User: The starting design is a nanobody against the acyl carrier protein/NADH dehydrogenase (ubiquinone) 1 alpha/beta subcomplex 1 of Paraburkholderia caballeronis. How does it sit?

Target: MDAQSQPAPPLPQTVFDIVAMVLRCDAASLSSTTHLFNDLHVDSLNALEILIELEDAFAIEIGTDDAKKMQTLADVVALVTRMRAQPAQ

Nanobody: QVQLQESGGGLVQPGGSLRLSCIASGRTSSINVVGWFRQVPGKERTFVSGIRLSDDRTYYVNSVKGRFTISRDRAKNTVYLQMNSLKPEDTAVYYCAALDPGGHFSYWGQGTQVTVSS

Backbone model:
């Protein structure tokens, strides 16, 4: 995240922005209940792309078992929040 | 523009080894993640392994963990996939791909055939 004159977006908004960037959709259309697979139709390639961007943005590592638990955007926010409490290197 | 070129494919018996190479050229400074994908005729390309060049974070699909190793040579702008203990189900065309700054795998090589057959 850049240290600019503006504060960084809250963690949930940053997650939504990343997902919207990868899926080329409007972040304003996303909510905590939006389902990655049922609502946004994420395929395996998009899922990998999102995972990589989340790891970069938050300096975390998301394992295969944790990735399987990411169903809704709320799930993603919760996972990132938990992983940031114990950041990878 | 980034260009990717794979090499190292071939015919090998089960249990054998091959090393694939992916050489990147062009505007490579914008590339931070390189991955290997594979495709069996009639099916979609599937992820195999990847590496983040900034910190050497590696990614593997479960079916290749312990058998395949991804690495890179920074000086040669080359990423390698060492494939050991090869099985017939590893038979596929292997593609090198790179993640663009927008978060998409948008740069792809032409592919190299790997055939594992007794």
């Amino acid at each position: 995240m850049d240290a600019q004159s503006q504060p960084a977006p809250p963690l949930p908004q940053t997650v939504f922005d990343i997902v919207a960037m990868v899926l080329r959709c409007d972040a304003a259309s996303l909510s905590s209940t939006t389902h990655l697979f049922n609502d946004l139709h994420v395929d395996s390639l998009n899922a990998l792309e999102i995972l990589i961007e989340l790891e970069d943005a938050f300096a975390i590592e998301i394992g295969t078992d944790d990735a399987k638990k990411m169903q809704t955007l709320a799930d993603v926010v919760a996972l990132v929040t938990r992983m940031r409490a114990q950041p990878a290197q | 523009q980034v260009q990717l070129q794979e090499s190292g494919g071939g015919l090998v018996q089960p249990g054998g080894s091959l090393r694939l190479s992916c050489i990147a050229s062009g505007r490579t400074s914008s590339i931070n993640v390189v991955g290997w994908f594979r495709q069996v005729p009639g099916k979609e390309r599937t992820f195999v392994s990847g590496i983040r060049l900034s910190d050497d974070r590696t990614y593997y699909v479960n079916s290749v963990k312990g058998r395949f190793t991804i690495s890179r040579d920074r000086a040669k702008n080359t990423v390698y996939l060492q494939m050991n203990s090869l099985k017939p189900e590893d038979t596929a065309v292997y593609y090198c791909a790179a993640l663009d700054p927008g978060g998409h795998f948008s740069y792809w090589g032409q592919g190299t055939q790997v055939t594992v057959s007794s």

Reply: All structures and binding effects here are computed, and would need experiments to confirm them. Numbering is sequential along each chain.

The nanobody covers a mostly helical surface. Its F105 lies against target L45, L48, E49 and I52, with a backbone hydrogen bond to E49. Binder V33 and L99 also touch I52, while framework F37 and F47 meet L45 and L48 respectively.

In CDR2, R52 and R57 form salt bridges with target E55, and R57 also reaches E61 and the I62 backbone. Binder Y59 rests on target L51 and I52 and hydrogen-bonds to E55. In CDR3, H104 hydrogen-bonds to target R24 and the V22 backbone.

User: What does L53W+L99K+G102L do to the binder?

Reply: The predicted effect is negative. K99 keeps the contact with target I52 and adds a salt bridge to E53. Binder position 53 makes no lasting contact either way, and L102, like the glycine, only grazes the target. These contacts don't explain the drop.

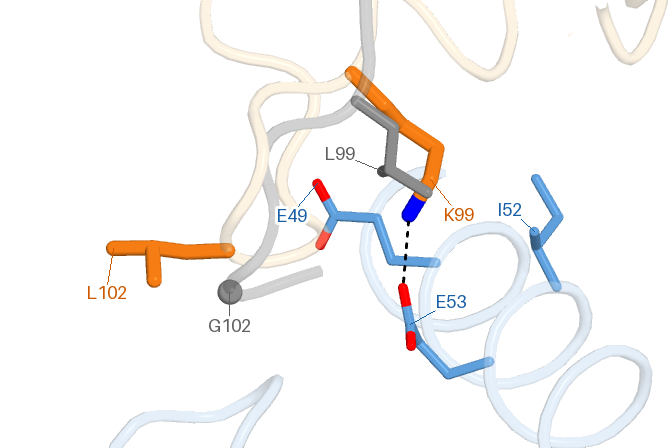
L99K and G102L near target E49, I52 and E53, with old side chains gray, new ones orange and target residues blue. Throughout, dashed lines are the polar contacts of just the one model drawn; only those that persist from model to model count as bonds in the text.

User: And G102L+G103S?

Reply: It is inferior to the start by the score, although S103 gains a hydrogen bond to target E53. L102 loses the glycine's faint contact with target M21 and V22. Both variants with G102L fare worse, so the loop may need glycine's flexibility there, but the change is not isolated.

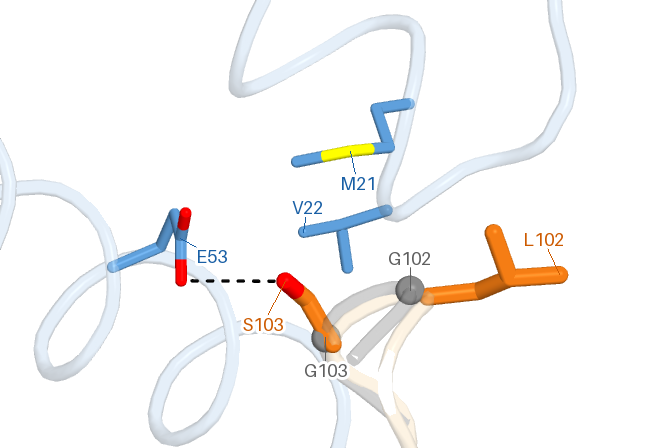
G103S and G102L with target M21, V22 and E53.

User: How does G103L+F105A fare?

Reply: It is predicted to be strongly deleterious. A105 holds none of the ring's contacts with target L45, L48, E49 and I52, L103 just brushes target R24, and the pose shifts. A methyl group probably cannot fill the space phenylalanine leaves.

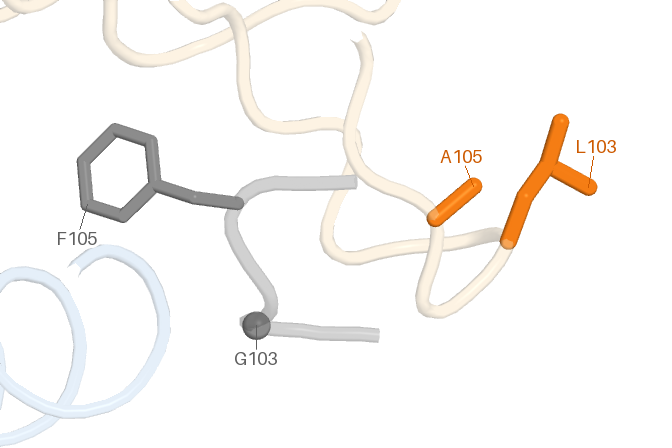
F105A and G103L, with the old binder laid onto the new pose.

User: What about L99S+F105W?

Reply: This is a far poorer predicted binder, and it docks differently. S99 trades target I52 for a hydrogen bond to S44, while W105 meets only S44 and L48. The larger ring may not fit the original site, though losing the leucine could also matter.

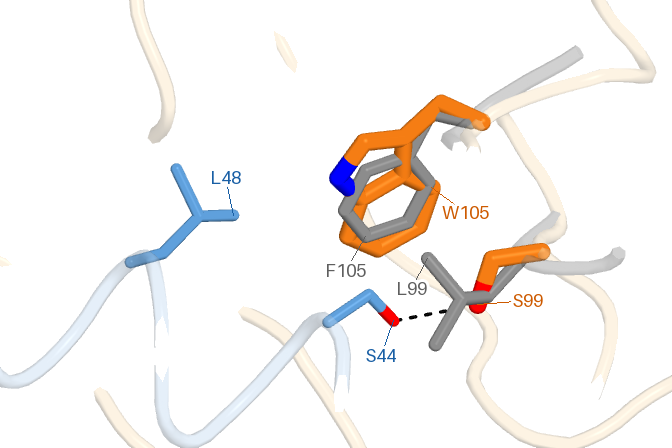
F105W and L99S with target S44 and L48, the old binder laid onto the new pose.

User: What happens with R52Y+G103W+H104Y?

Reply: The predicted effect is strongly negative, and no reliable pose emerges. Tyrosine cannot form R52's salt bridge to target E55, and two bulky rings enter the loop where H104 bonded to target V22 and R24. Any of these could be responsible.

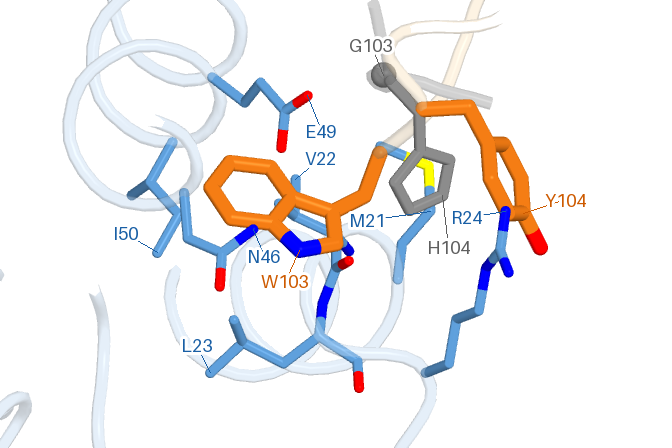
G103W and H104Y near target V22, R24 and E49, the variant laid onto the earlier pose.

User: And V33T+Y59E+G103H?

Reply: It is far inferior by the score, and its placement is uncertain. V33 and Y59 both covered target I52, and both become more polar. Glutamate at 59 would also face target E55, plausibly replacing a hydrogen bond with repulsion.

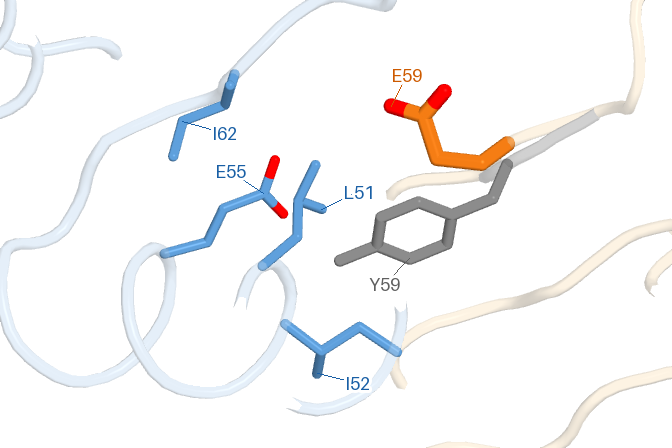
Y59E with target L51, I52, E55 and I62, the variant laid onto the earlier pose.

User: What does T28I+H104N do?

Reply: It is predicted to be highly deleterious, with no dependable pose. T28 had no lasting target contact, so suspicion falls on position 104. Asparagine can hydrogen-bond, but may lack the reach and shape to bridge target V22 and R24.

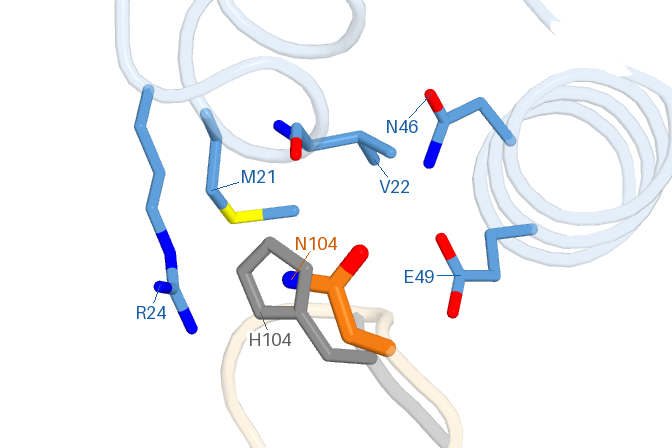
H104N near target V22, R24 and E49, the variant laid onto the earlier pose.

User: How about V33M+L99H?

Reply: This is a much poorer predicted binder. M33 still touches target I52, but H99 leaves it and only skims E49 and E53. Reduced cover of I52 may be the cost, or the longer methionine may crowd the site.

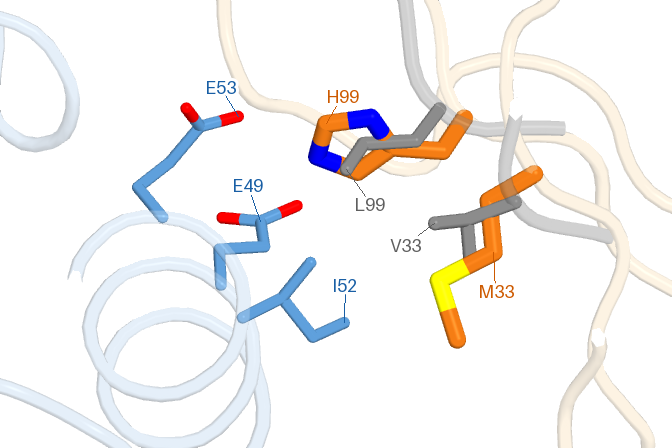
L99H and V33M with target E49, I52 and E53.

User: And L99K+D100L+G103S?

Reply: It is predicted to be beneficial and becomes the running best, so all three changes carry forward. Where leucine touched only target I52, K99 lies along E49, I52 and E53 and forms a salt bridge with E53. Lysine seems suited to this spot, with a carbon chain for the isoleucine and a charged tip for the acid.

S103 only grazes target E53, but the binder's G102 backbone now hydrogen-bonds to it. Position 100 makes no stable contact, though removing its negative charge may help near an acidic surface. L99K and G103S each appeared in a poorer variant, so neither can take sole credit.

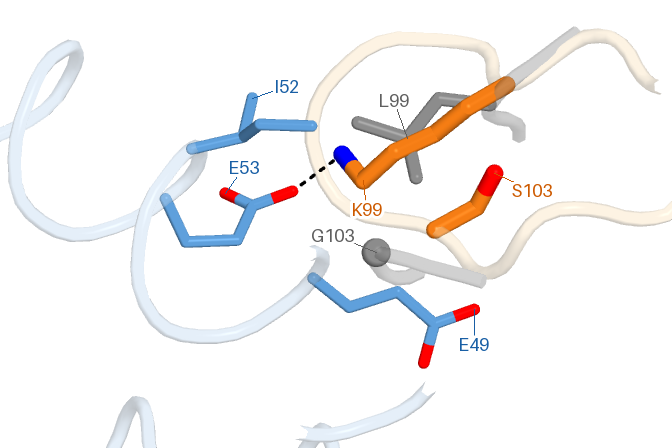
L99K and G103S with target E49, I52 and E53.

User: From there, what does K99R+F105H do?

Reply: The predicted effect is strongly negative. H105 loses hold of the target and the pose shifts. R99 moves to target V22, L45, N46 and E49, while binder R57 lets go of E61 and I62. The new polar contacts apparently cannot make up for the lost ones, including phenylalanine's.

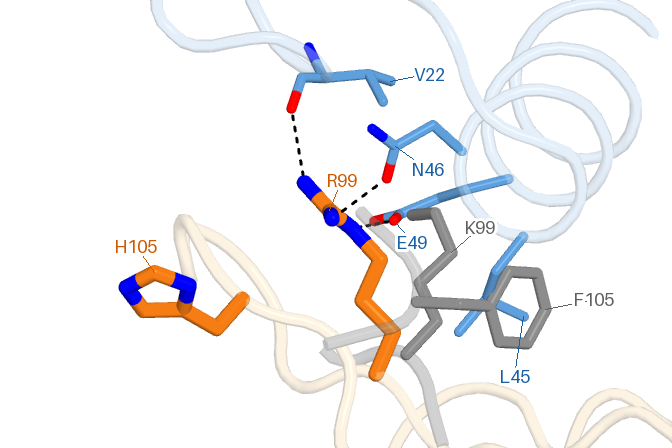
K99R and F105H with target V22, L45, N46 and E49, the old binder laid onto the new pose.

User: What about P101R+S106N?

Reply: This variant is superior by the score, and both changes join the running best. Proline only brushed target E53, whereas R101 forms a salt bridge with D56, and binder N32 gains a hydrogen bond to the same aspartate. Position 106 stays off the target, so arginine is the likelier contributor, although the two are not tested apart.

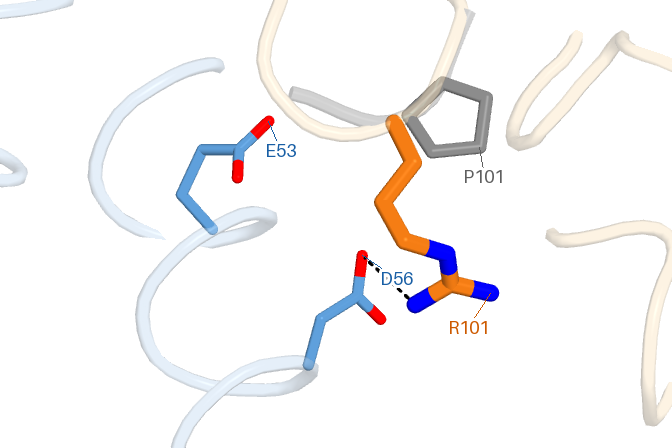
P101R with target E53 and D56.

User: How does N32I+L100V+F105Y compare?

Reply: It is a far poorer predicted binder. I32 swaps the bond to target D56 for contact with I52, and V100, like leucine, hardly meets E53. Y105 loses the phenylalanine's contacts, perhaps because its hydroxyl is hard to accommodate. Binder R52 also loses a salt bridge to target D56, and H104 its bond to V22.

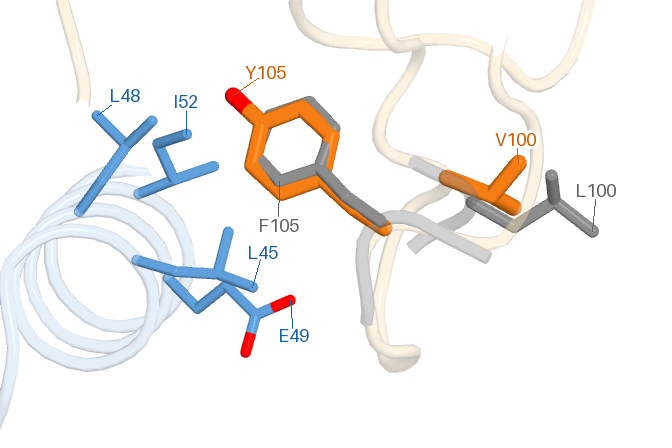
F105Y and L100V with target L45, L48, E49 and I52.

User: And R52I+R57S+L100R?

Reply: It is predicted to be severely deleterious, and no pose can be trusted. Both arginines that paired with target E55 are gone, including the one that also held D56. A new charge at position 100, on the fringe of the interface, apparently cannot compensate.

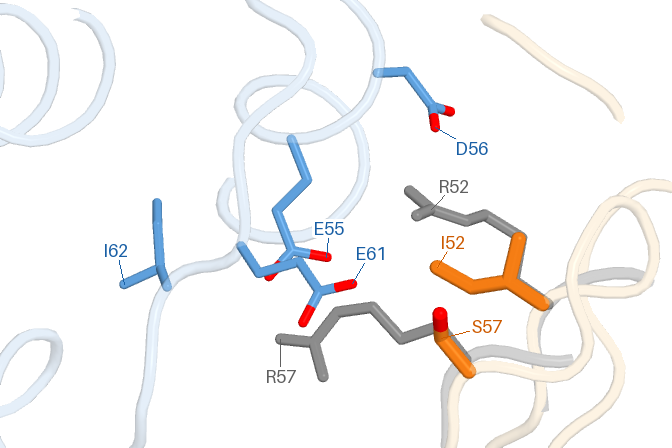
R57S and R52I with target E55, D56, E61 and I62, the variant laid onto the earlier pose.

User: What happens with K99V+H104N?

Reply: It is far inferior by the score, with no well-defined pose. Valine cannot form lysine's salt bridge to target E53, and the histidine that held target V22 and R24 is gone too. Their separate costs are unknown.

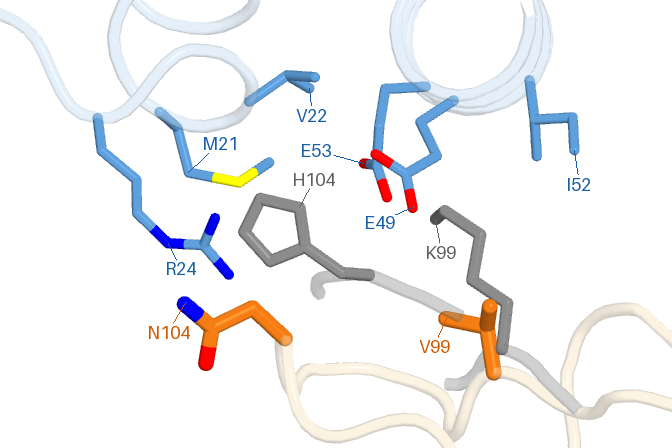
H104N and K99V near target V22, R24, I52 and E53, the variant laid onto the earlier pose.

User: How about R52M+F105E?

Reply: The predicted effect is heavily negative. The binder adopts another pose, where M52 touches target L48, E49 and I52 instead of pairing with E55 and D56. E105 makes no lasting contact, as might be expected of an acid replacing a ring among leucines and beside target E49.

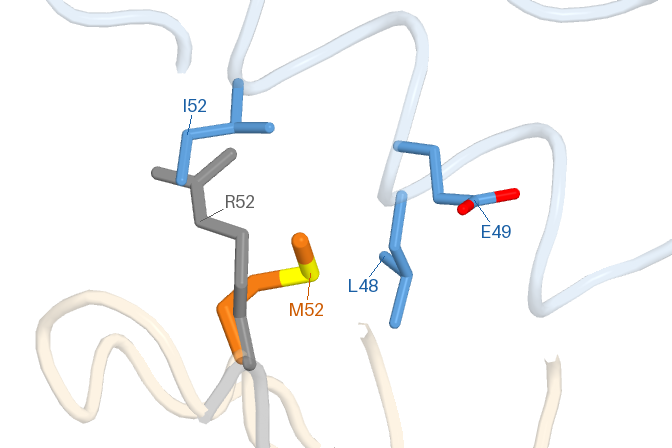
R52M with target L48, E49 and I52, the old binder laid onto the new pose.

User: And K99V+H104Q?

Reply: This is a much poorer predicted binder, with no credible placement. Glutamine is longer than asparagine, yet does not rescue the pairing with V99. Histidine's ring may matter against target V22 and R24, but the missing lysine clouds that inference.

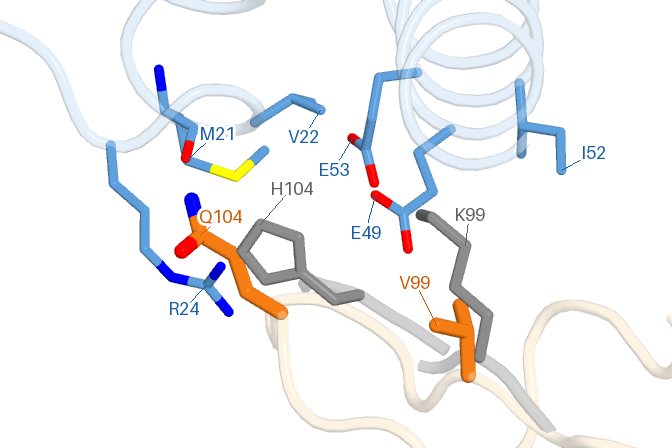
H104Q and K99V near target V22, R24, I52 and E53, the variant laid onto the earlier pose.

User: What does K99R+R101S do?

Reply: It is predicted to be strongly deleterious. R99 keeps target I52 and the E53 salt bridge, but S101 loses D56. The hydrogen bonds from binder N32 and G102 vanish, and binder E44 sits near the like-charged target D43. This supports a role for R101, without clearing R99.

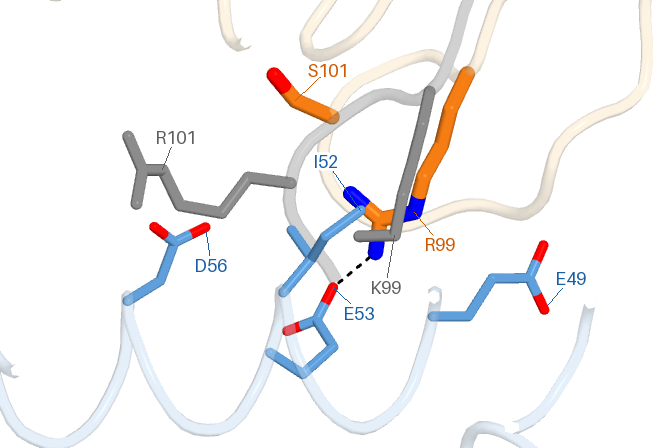
K99R and R101S with target E49, I52, E53 and D56.

User: What about Y59S+F105Y?

Reply: It is far inferior by the score, and its pose is unresolved. Serine is too small to cover target L51 and I52 as Y59 did, and Y105 adds a hydroxyl at a largely nonpolar site. Both flanks of target I52 are probably disturbed.

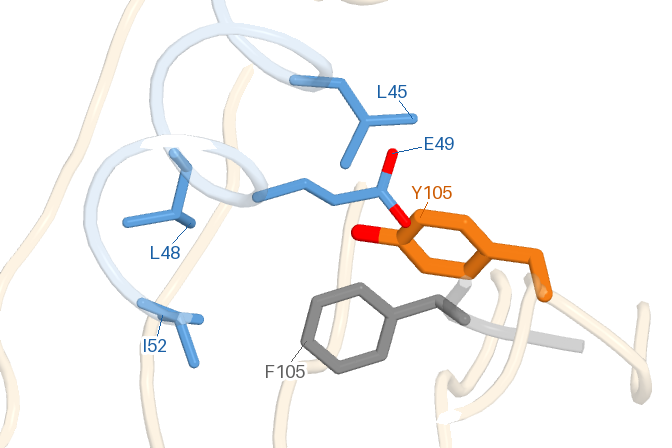
F105Y with target L45, L48, E49 and I52.

User: And R57S+L100W?

Reply: The predicted effect is strongly negative. S57 only skims target E61, giving up the E55 salt bridge and the I62 backbone bond. W100 grazes E53 just as leucine did, and binder N32 loses target D56. The missing arginine is the likelier cause.

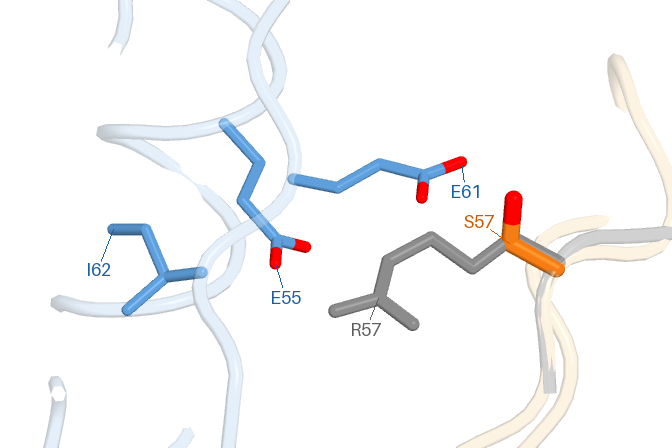
R57S with target E55, E61 and I62.

User: Which design is best overall, and what does this target want?

Reply: The best carries L99K+D100L+P101R+G103S+S106N. It is a far better predicted binder than the start, with a confidently modelled interface.

Its sequence: QVQLQESGGGLVQPGGSLRLSCIASGRTSSINVVGWFRQVPGKERTFVSGIRLSDDRTYYVNSVKGRFTISRDRAKNTVYLQMNSLKPEDTAVYYCAAKLRGSHFNYWGQGTQVTVSS

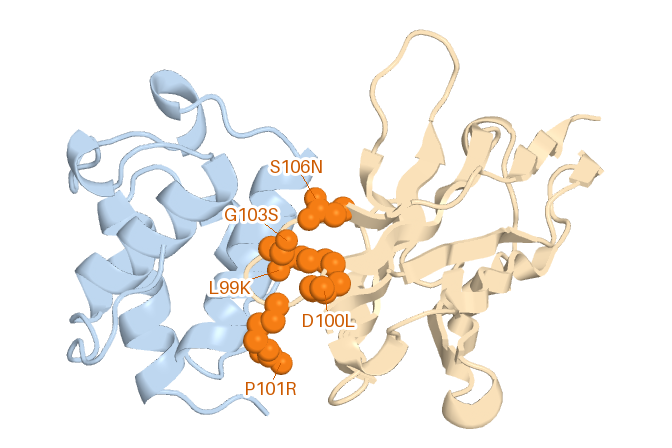
The whole final complex, target pale blue and binder pale orange, with side chains that differ from the start as orange spheres.

The predictions favor nonpolar cover for target L45, L48, L51 and I52, supplied by binder F105, Y59, V33, F37 and F47. Around that patch they favor long, positive side chains facing the target's acids: K99 at E53, R52 and R57 at E55, and R101 and R52 at D56. Hydrogen bonds complete the rim, from binder N32 to D56, Y59 to E55, the G102 backbone to E53, and H104 to V22 and R24.

Since changes always come in groups, individual roles remain inferences. Still, the predictions argue against bulk at binder position 102, removing the arginines, or replacing Y59 or H104. They also favor keeping F105, as every variant with a smaller, larger or more polar residue there fares far worse.